The target is cell division protein ZapD.

Target sequence: MITYEYPFNERIRTLLRLEDLHERFNFFLHQNHALQHHVALTLVFEMLEVASRSDLKSDLLQELERQKQILAGYREHPNIQKEVLDDVLKEIDQVSAALVNTLGKTGQSIRENEWLMSVRGRTMIPGGACEFDLPSYYAWQHRSTEERYKDIQNWFSPMASLLDAVGLVLRLLRASGVQFKVIAESGSYQQMLQGKVHQMLRIKVEEKSGAIPEASANKYMLWIRFTKQDGDLKPKLLEEDVSCELTLC

Starting binder sequence: RYSEDDDWYEFANGYGVVIIYEDEDGNFSISDPDLRESLRRYLLDNEDYFREAFGDEFDRIIRFLR

A model of the two together, with the target as the first chain:
Amino acid sequence: MITYEYPFNERIRTLLRLEDLHERFNFFLHQNHALQHHVALTLVFEMLEVASRSDLKSDLLQELERQKQILAGYREHPNIQKEVLDDVLKEIDQVSAALVNTLGKTGQSIRENEWLMSVRGRTMIPGGACEFDLPSYYAWQHRSTEERYKDIQNWFSPMASLLDAVGLVLRLLRASGVQFKVIAESGSYQQMLQGKVHQMLRIKVEEKSGAIPEASANKYMLWIRFTKQDGDLKPKLLEEDVSCELTLC
Amino acid sequence: RYSEDDDWYEFANGYGVVIIYEDEDGNFSISDPDLRESLRRYLLDNEDYFREAFGDEFDRIIRFLR
């Protein structure tokens, strides 16, 4: 099964992009090679750039509080596993507290590191981080794996609370929706979006189907069409039935 | 630039996901300006489908994307 996620607003778009960058960062940070640690460092710079939206911290705290209120309302539900619910509520409080305790603008200490910003400037130029362009960076790449790991981890650490909150918000959002099965007849499906404001659509399709969703939406309606990619050729509309699973979050 | 009260139109295709926002005054904005031309051609290539789906708003969106 392949899961496609479509944000319905700019806030969720930003969170999904940060989650993707953070996952890639963690993968490369835990590699051994200097070239892989170079990639990890460039991902720090990418996360800093995407997270530069002025109200991201406030938006995350507001969303965590909103989710907390919704979940707290479920305590009265007869089939609720109270221990699991209480663990989630505690996690929200812990992540919110850590985020509140961060000082200044997101990643300000990274932006104030003149050497890091010079490295960032060189990585933005094609081929711009060669040995002769920045000998101090080349020397850094020759440090041990453990030394590079420590440095990158320390440089990332000012954003850790923010990225933890991103991960938690998205996890809660994905869990908030009910998955249901549909058949897109002749490759097309539509439905009304009455009653609730949704923040994200999740579409699951079988990998073997080769079906690639194209989604369009507004406040009132959702439209889905499926395509297939045939090598390098332009994707073509599927005219056969496609089974998929949808979640409106 | 985004408000919870804004109308929005989302288009996800094989080349990207683009959101068009409409504020209370009827002014449009686009989530990814670099995808403006790509979105415009996608909508025009599928004009009958999107014209049926969005009605009069289709013409307003196309004019904005020019």
């Amino acid at each position: 099964m392949i899961t496609y996620e479509y944000p319905f607003n700019e806030r969720i778009r930003t969170l999904l992009r940060l989650e993707d960058l953070h996952e890639r960062f963690n993968f490369f940070l835990h590699q051994n090679h200097a070239l892989q640690h170079h990639v990890a460092l460039t991902l720090v710079f990418e996360m800093l750039e995407v997270a530069s939206r002025s109200d991201l911290k406030s938006d995350l705290l507001q969303e965590l509080e909103r989710q907390k209120q919704i979940l707290a309302g479920y305590r009265e539900h007869p089939n609720i596993q109270k221990e699991v619910l209480d663990d989630v509520l505690k996690e929200i409080d812990q992540v919110s507290a850590a985020l509140v305790n961060t000082l200044g603008k997101t990643g300000q200490s990274i932006r104030e590191n003149e050497w890091l910003m010079s490295v960032r400037g060189r990585t933005m130029i094609p081929g711009g981080a060669c040995e002769f362009d920045l000998p101090s960076y080349y020397a850094w790449q020759h440090r041990s794996t453990e030394e590079r790991y420590k440095d990158i981890q320390n440089w990332f650490s000012p954003m850790a609370s923010l990225l933890d909150a991103v991960g938690l918000v998205l996890r809660l959002l994905r869990a908030s929706g009910v998955q249901f099965k549909v058949i897109a007849e002749s490759g097309s499906y539509q439905q009304m979006l009455q009653g609730k404001v949704h923040q994200m659509l999740r579409i699951k399709v079988e990998e073997k189907s080769g079906a690639i969703p194209e989604a369009s939406a507004n406040k009132y309606m959702l439209w889905i069409r499926f395509t297939k990619q045939d090598g390098d050729l332009k994707p073509k509309l599927l005219e056969e039935d496609v089974s998929c699973e949808l979640t409106l979050c | 630039r985004y408000s919870e009260d804004d109308d929005w139109y989302e288009f996800a295709n094989g080349y990207g996901v683009v959101i068009i926002y409409e504020d209370e005054d009827g002014n449009f904005s686009i989530s990814d300006p670099d995808l403006r031309e790509s979105l415009r051609r996608y909508l025009l290539d599928n004009e009958d489908y999107f014209r049926e789906a969005f009605g009069d708003e289709f013409d307003r969106i196309i004019r904005f994307l020019r």

Every structure and every effect on binding described here is a computed prediction, not a measurement.

## Round 1: A12M

Binder A12, in the first strand, pairs its backbone with target A215 and touches target Y6. Which way does A12M shift affinity?

Prediction: Neither way; affinity is likely about the same, and the parent sequence stays.

Methionine keeps those contacts and also reaches target F8, while the binder loses a few contacts elsewhere. A long, flexible side chain seems to fit without adding much.

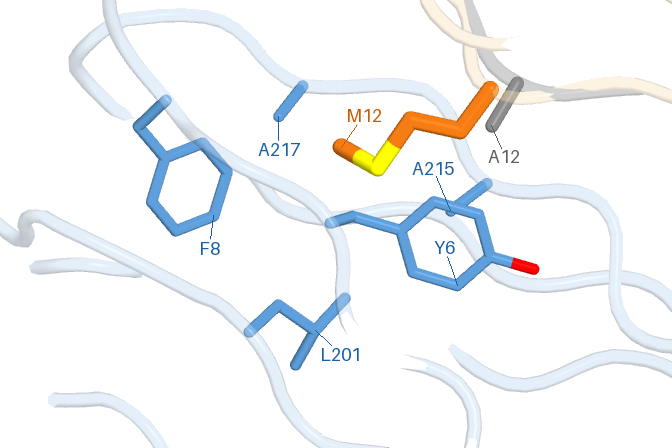
A12M beside target Y6, F8 and A215, with the old side chain gray, the new one orange and target residues blue. Each close-up shows one of several predicted models, with close polar atoms joined by dashes; some don't hold up in repeat predictions, and the text doesn't count them.

## Round 2: Y42F and F54K

In the binder's helix, Y42 hydrogen-bonds to target E214 and R225, and F54 rests against target N218 and W223. How do Y42F and F54K together alter the interaction?

Prediction: It is greatly diminished, so the pair is dropped.

The variant cannot be placed reliably on the target. Losing a hydrogen-bonding hydroxyl could hurt, as could putting a charge beside tryptophan, but the effects cannot be separated.

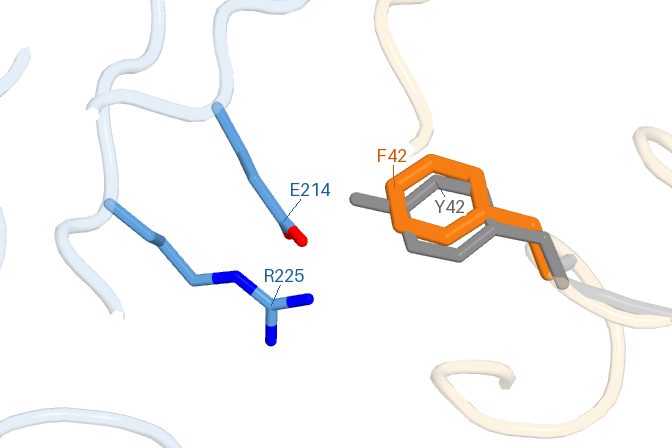
Y42F near target E214 and R225, with the variant laid onto the parent's pose.

## Round 3: W8N

Binder W8, in the first strand, lies against target F8, A217, N218 and K219. Is W8N likely to gain or lose affinity?

Prediction: Likely to lose it, and W8 stays.

Again no dependable pose emerges. Small, polar asparagine probably cannot cover the surface that tryptophan's broad rings do.

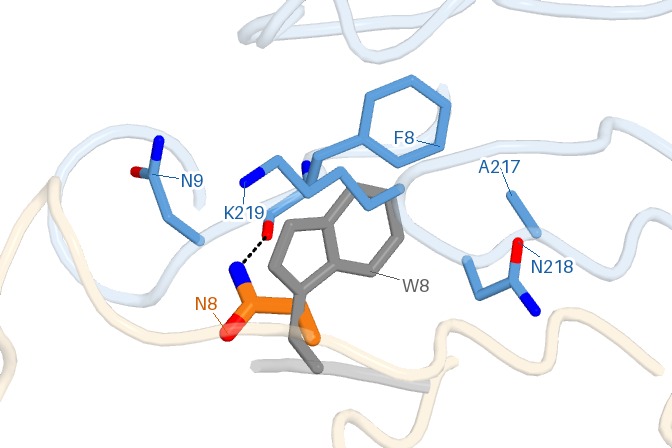
W8N with target F8, A217, N218 and K219.

## Round 4: E10M

Binder E10 pairs its backbone with target A217 and sets its side chain against target F8. Does E10M leave binding intact?

Prediction: Yes, and it is expected to improve it. This variant becomes the parent sequence.

Methionine keeps the pairing and the F8 contact, and adds target Y6 and A215. This largely nonpolar patch probably prefers a hydrophobic side chain to a carboxylate, which is costly to strip of water.

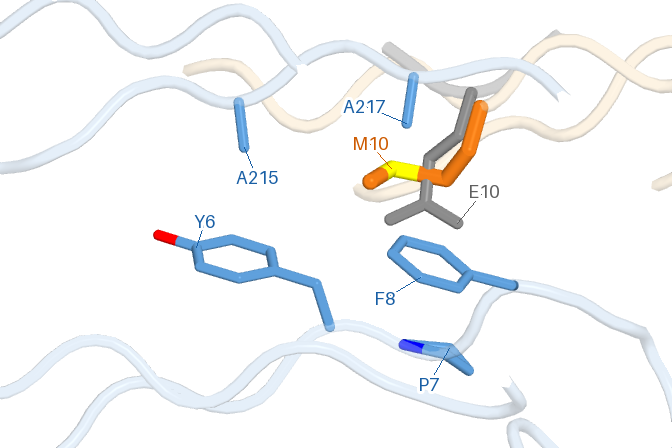
E10M among target Y6, F8, A215 and A217.

## Round 5: A12V

Binder A12 still sits against target Y6 and A215. True or false: would A12V boost affinity?

Prediction: False; computed affinity goes down, and alanine stays.

Valine touches the same residues and keeps the backbone pairing, so its contacts do not explain the loss. Since methionine was tolerated, the trouble may be valine's branch at the beta carbon, right next to the backbone.

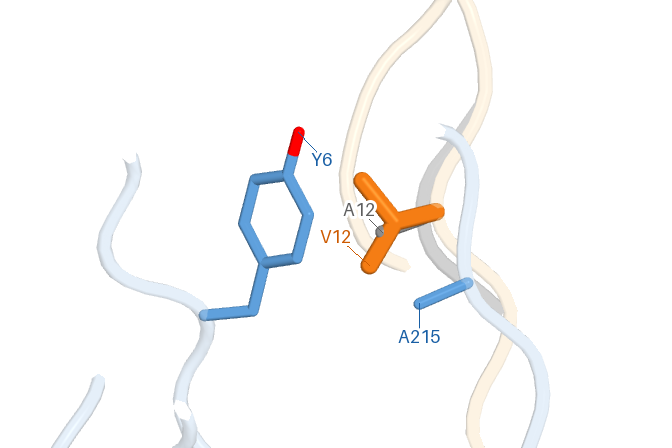
A12V beside target Y6 and A215.

## Round 6: R41L

Binder R41, in the helix, makes no lasting contact with the target. Does R41L outperform the parent sequence?

Prediction: No, their modelled binding is alike, and R41 is retained.

Leucine does not engage the target either, which probably explains why removing the charge matters so little.

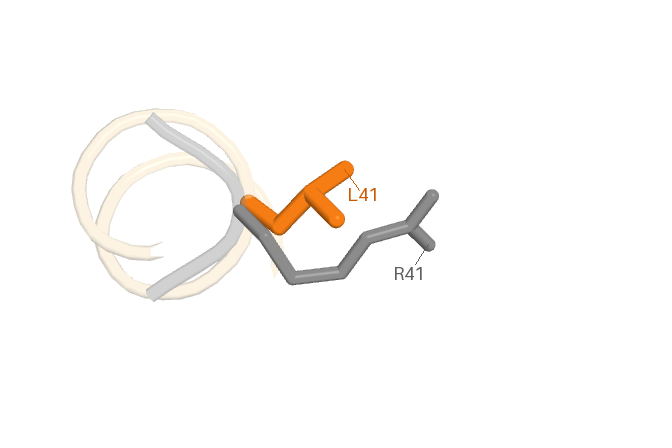
R41L, with no target residue close enough to draw.

## Round 7: F50D

Binder F50, also in the helix, only grazes target S216. In which direction does F50D move affinity?

Prediction: Downward; affinity likely drops, and the substitution is set aside.

Aspartate gains a hydrogen bond to target S216 and a salt bridge with target R225, but binder N46 loses its own bond to R225. The new bonds may not repay the cost of burying a charge, or phenylalanine may support the binder's fold.

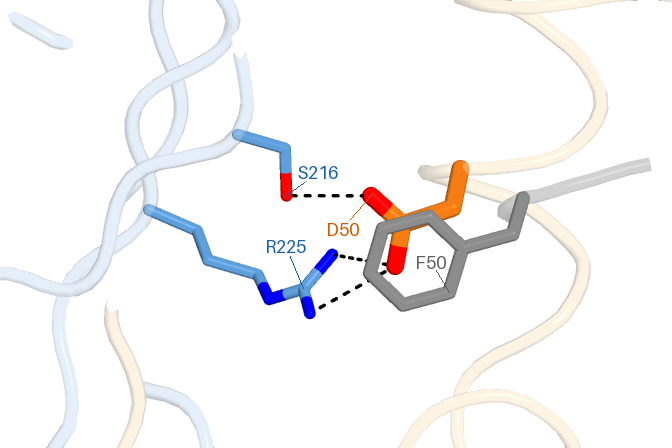
F50D with target S216 and R225.

## Round 8: Y42V

Binder Y42 leans on target E214 and hydrogen-bonds to both it and target R225. What does Y42V do to the interaction?

Prediction: The modelled interaction is diminished, so tyrosine stays.

Valine makes no sustained contact with the target. It is probably too short to reach these charged residues, and it has no hydroxyl to offer them.

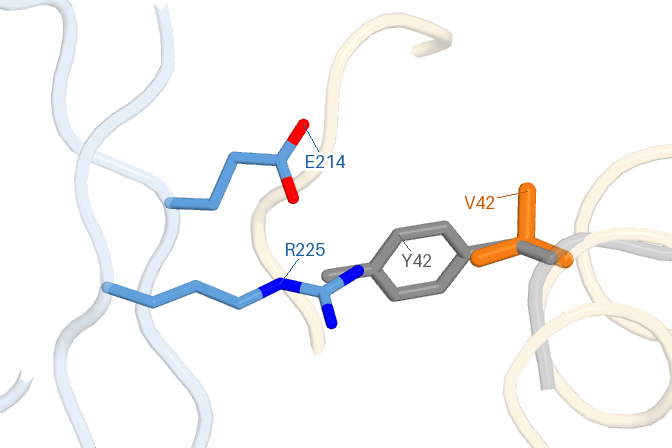
Y42V near target E214 and R225.

## Round 9: Y9F and M10L

Binder Y9 touches target N218, while binder M10 meets target Y6, F8 and A215 and pairs with target A217. Do Y9F and M10L together gain or lose affinity?

Prediction: They likely gain a great deal, and both enter the parent sequence.

F9 still touches target N218. L10 keeps the pairing and nestles against target Y6, F8 and A217, and binder Y15 now reaches target Q229 and P235. Leucine may fit more snugly, or position 9 may benefit from shedding its hydroxyl; neither substitution can be credited alone.

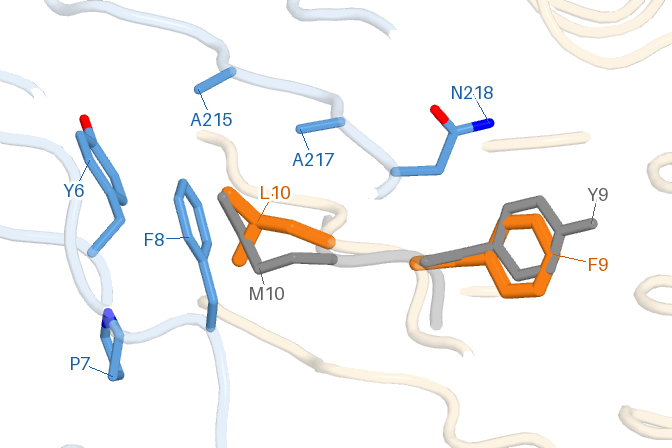
M10L and Y9F with target Y6, F8, A217 and N218.

## Round 10: A12I

In the new parent, binder A12 keeps its place against target Y6 and A215. Is binding preserved with A12I?

Prediction: No, computed binding is badly impaired, and the parent sequence stands.

Isoleucine keeps alanine's contacts, but binder L10 loses target Y6 and binder I19 loses target P7. Like valine, isoleucine is beta-branched, and it may disturb the packing around it.

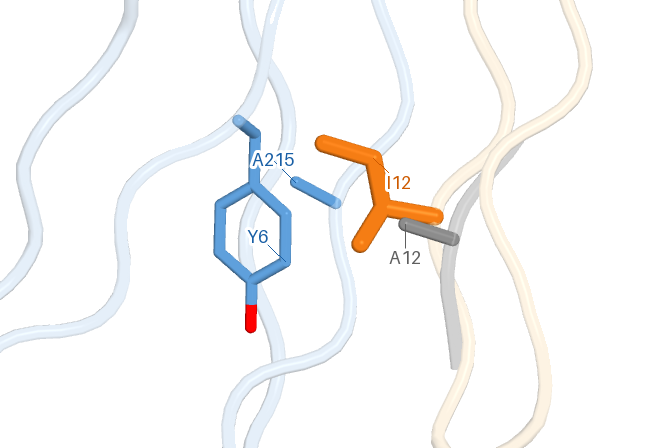
A12I beside target Y6 and A215.

## Round 11: Y15D

Binder Y15, in the loop between the strands, hydrogen-bonds to target Q229 and touches target P235. True or false: would Y15D raise affinity?

Prediction: False; affinity likely stays about level, and Y15 is kept.

Aspartate gives up both partners with little consequence, suggesting that these loop contacts contribute little.

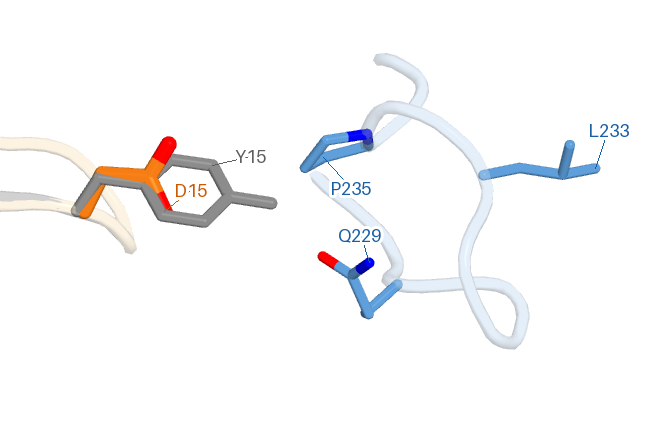
Y15D near target Q229, L233 and P235.

## Round 12: A53N

Binder A53, in the helix, rests against target W223. Does A53N bind better than the parent sequence?

Prediction: Yes, it is expected to outperform the parent, and it is carried forward.

Asparagine keeps the contact and adds a hydrogen bond to target W223. Its amide probably supplies a polar partner for the tryptophan, which alanine's methyl group cannot.

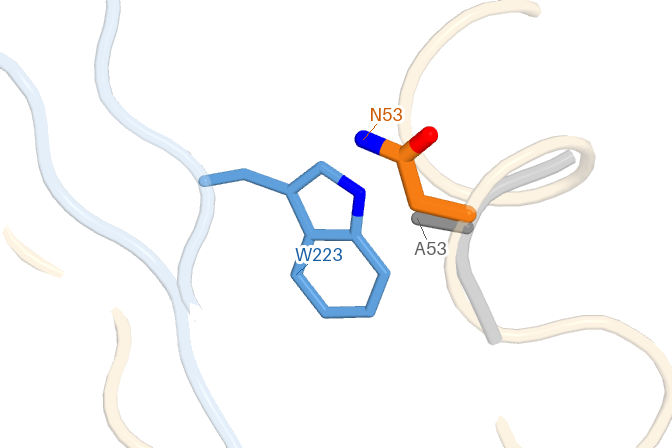
A53N beside target W223.

## Round 13: A12T

Binder A12 remains paired with target A215 and in contact with target Y6. Which way does A12T shift affinity?

Prediction: Sharply downward in the computed result, so alanine remains.

Threonine adds a hydrogen bond to the backbone of target A215, yet binder L10 again loses target Y6, and binder I19 loses target P7. Valine, isoleucine and threonine differ in size and polarity but share a beta branch, making shape the likeliest problem.

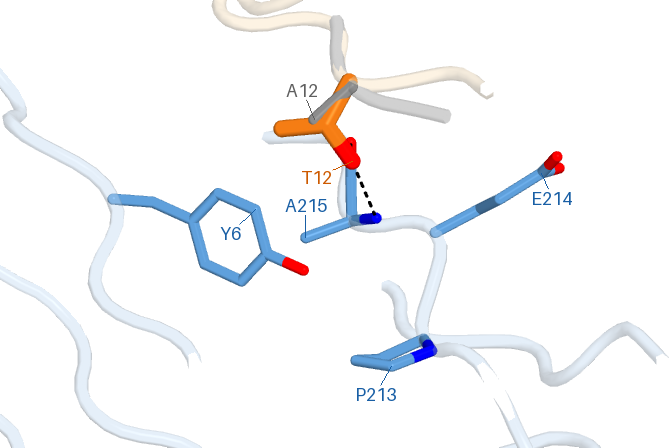
A12T with target Y6, E214 and A215.

## Round 14: L10R and F54Q

Binder L10 touches target Y6 and F8, and binder F54 covers target S216, A217 and W223. How do L10R and F54Q together change the interaction?

Prediction: It is greatly diminished, and neither substitution is kept.

R10 stays against target F8 and hydrogen-bonds to its backbone, but loses target Y6. Q54 retains only target W223. Both trade hydrophobic packing for polar groups, a plausible cause, though each one's share is unknown.

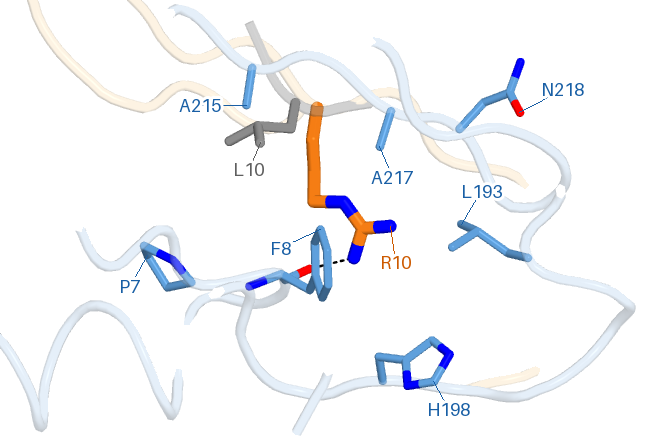
L10R among target P7, F8, A215 and A217.

## Round 15: F11N

Binder F11, in the first strand, lies against target S216. Would F11N gain or lose affinity?

Prediction: It likely loses a great deal, and F11 stays.

Asparagine only brushes target A215 and S216, and the binder shifts position. Binder D7 loses its salt bridge with target K219, and binder W8 leaves target A217 and K219. The phenyl ring probably helps seat the whole strand.

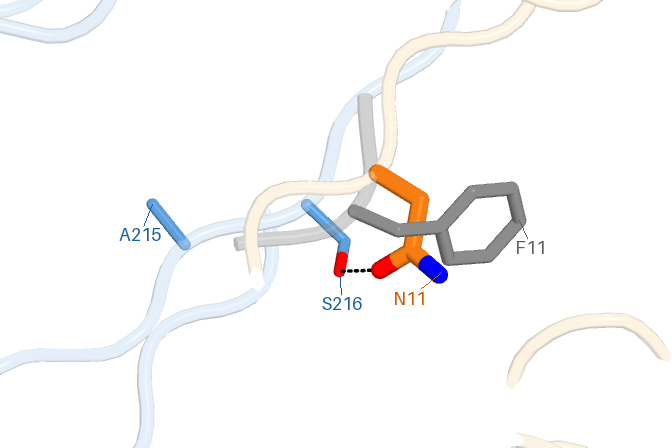
F11N near target A215 and S216.

## What the predictions favor

The best design carries Y9F, E10L and A53N, and is predicted to bind far better than the starting binder.

Final binder sequence: RYSEDDDWFLFANGYGVVIIYEDEDGNFSISDPDLRESLRRYLLDNEDYFRENFGDEFDRIIRFLR

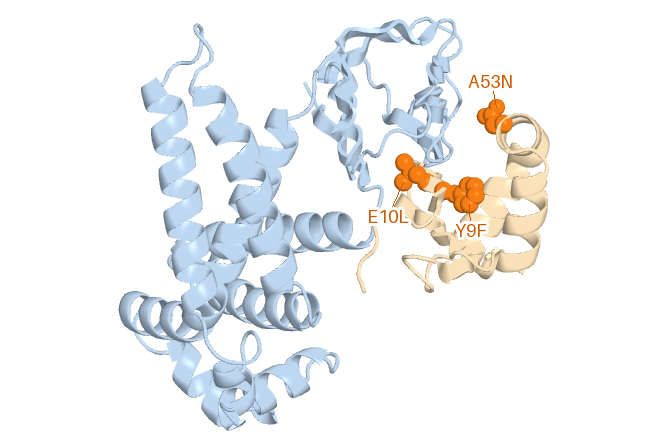
The final complex, with the target pale blue, the binder pale orange and side chains that differ from the start as orange spheres.

The predictions favor a binder strand that pairs through positions 10 and 12 with the backbone of target A217 and A215. Along it, they favor large aromatics at 8 and 11, and a hydrophobic residue at 10 against target Y6 and F8, with L10 alongside F9 the best combination tried. Position 12 suits alanine and tolerates unbranched methionine.

In the binder's helix, they favor tyrosine at 42 for target E214, phenylalanine over aspartate at 50, and asparagine at 53 for target W223. Phenylalanine is the prudent choice at 54, though it was never changed alone. Binder positions 15 and 41 appear forgiving. Salt bridges from binder D7 to target K219, and from binder D32 to target R13 and R17, are present in the final design but were not tested directly.

The predictions argue against beta-branched residues at binder position 12, charge at 10, and small replacements for the rings at 8, 11 and 42. They also caution against counting on a new hydrogen bond or salt bridge when it comes at the cost of the surrounding fit.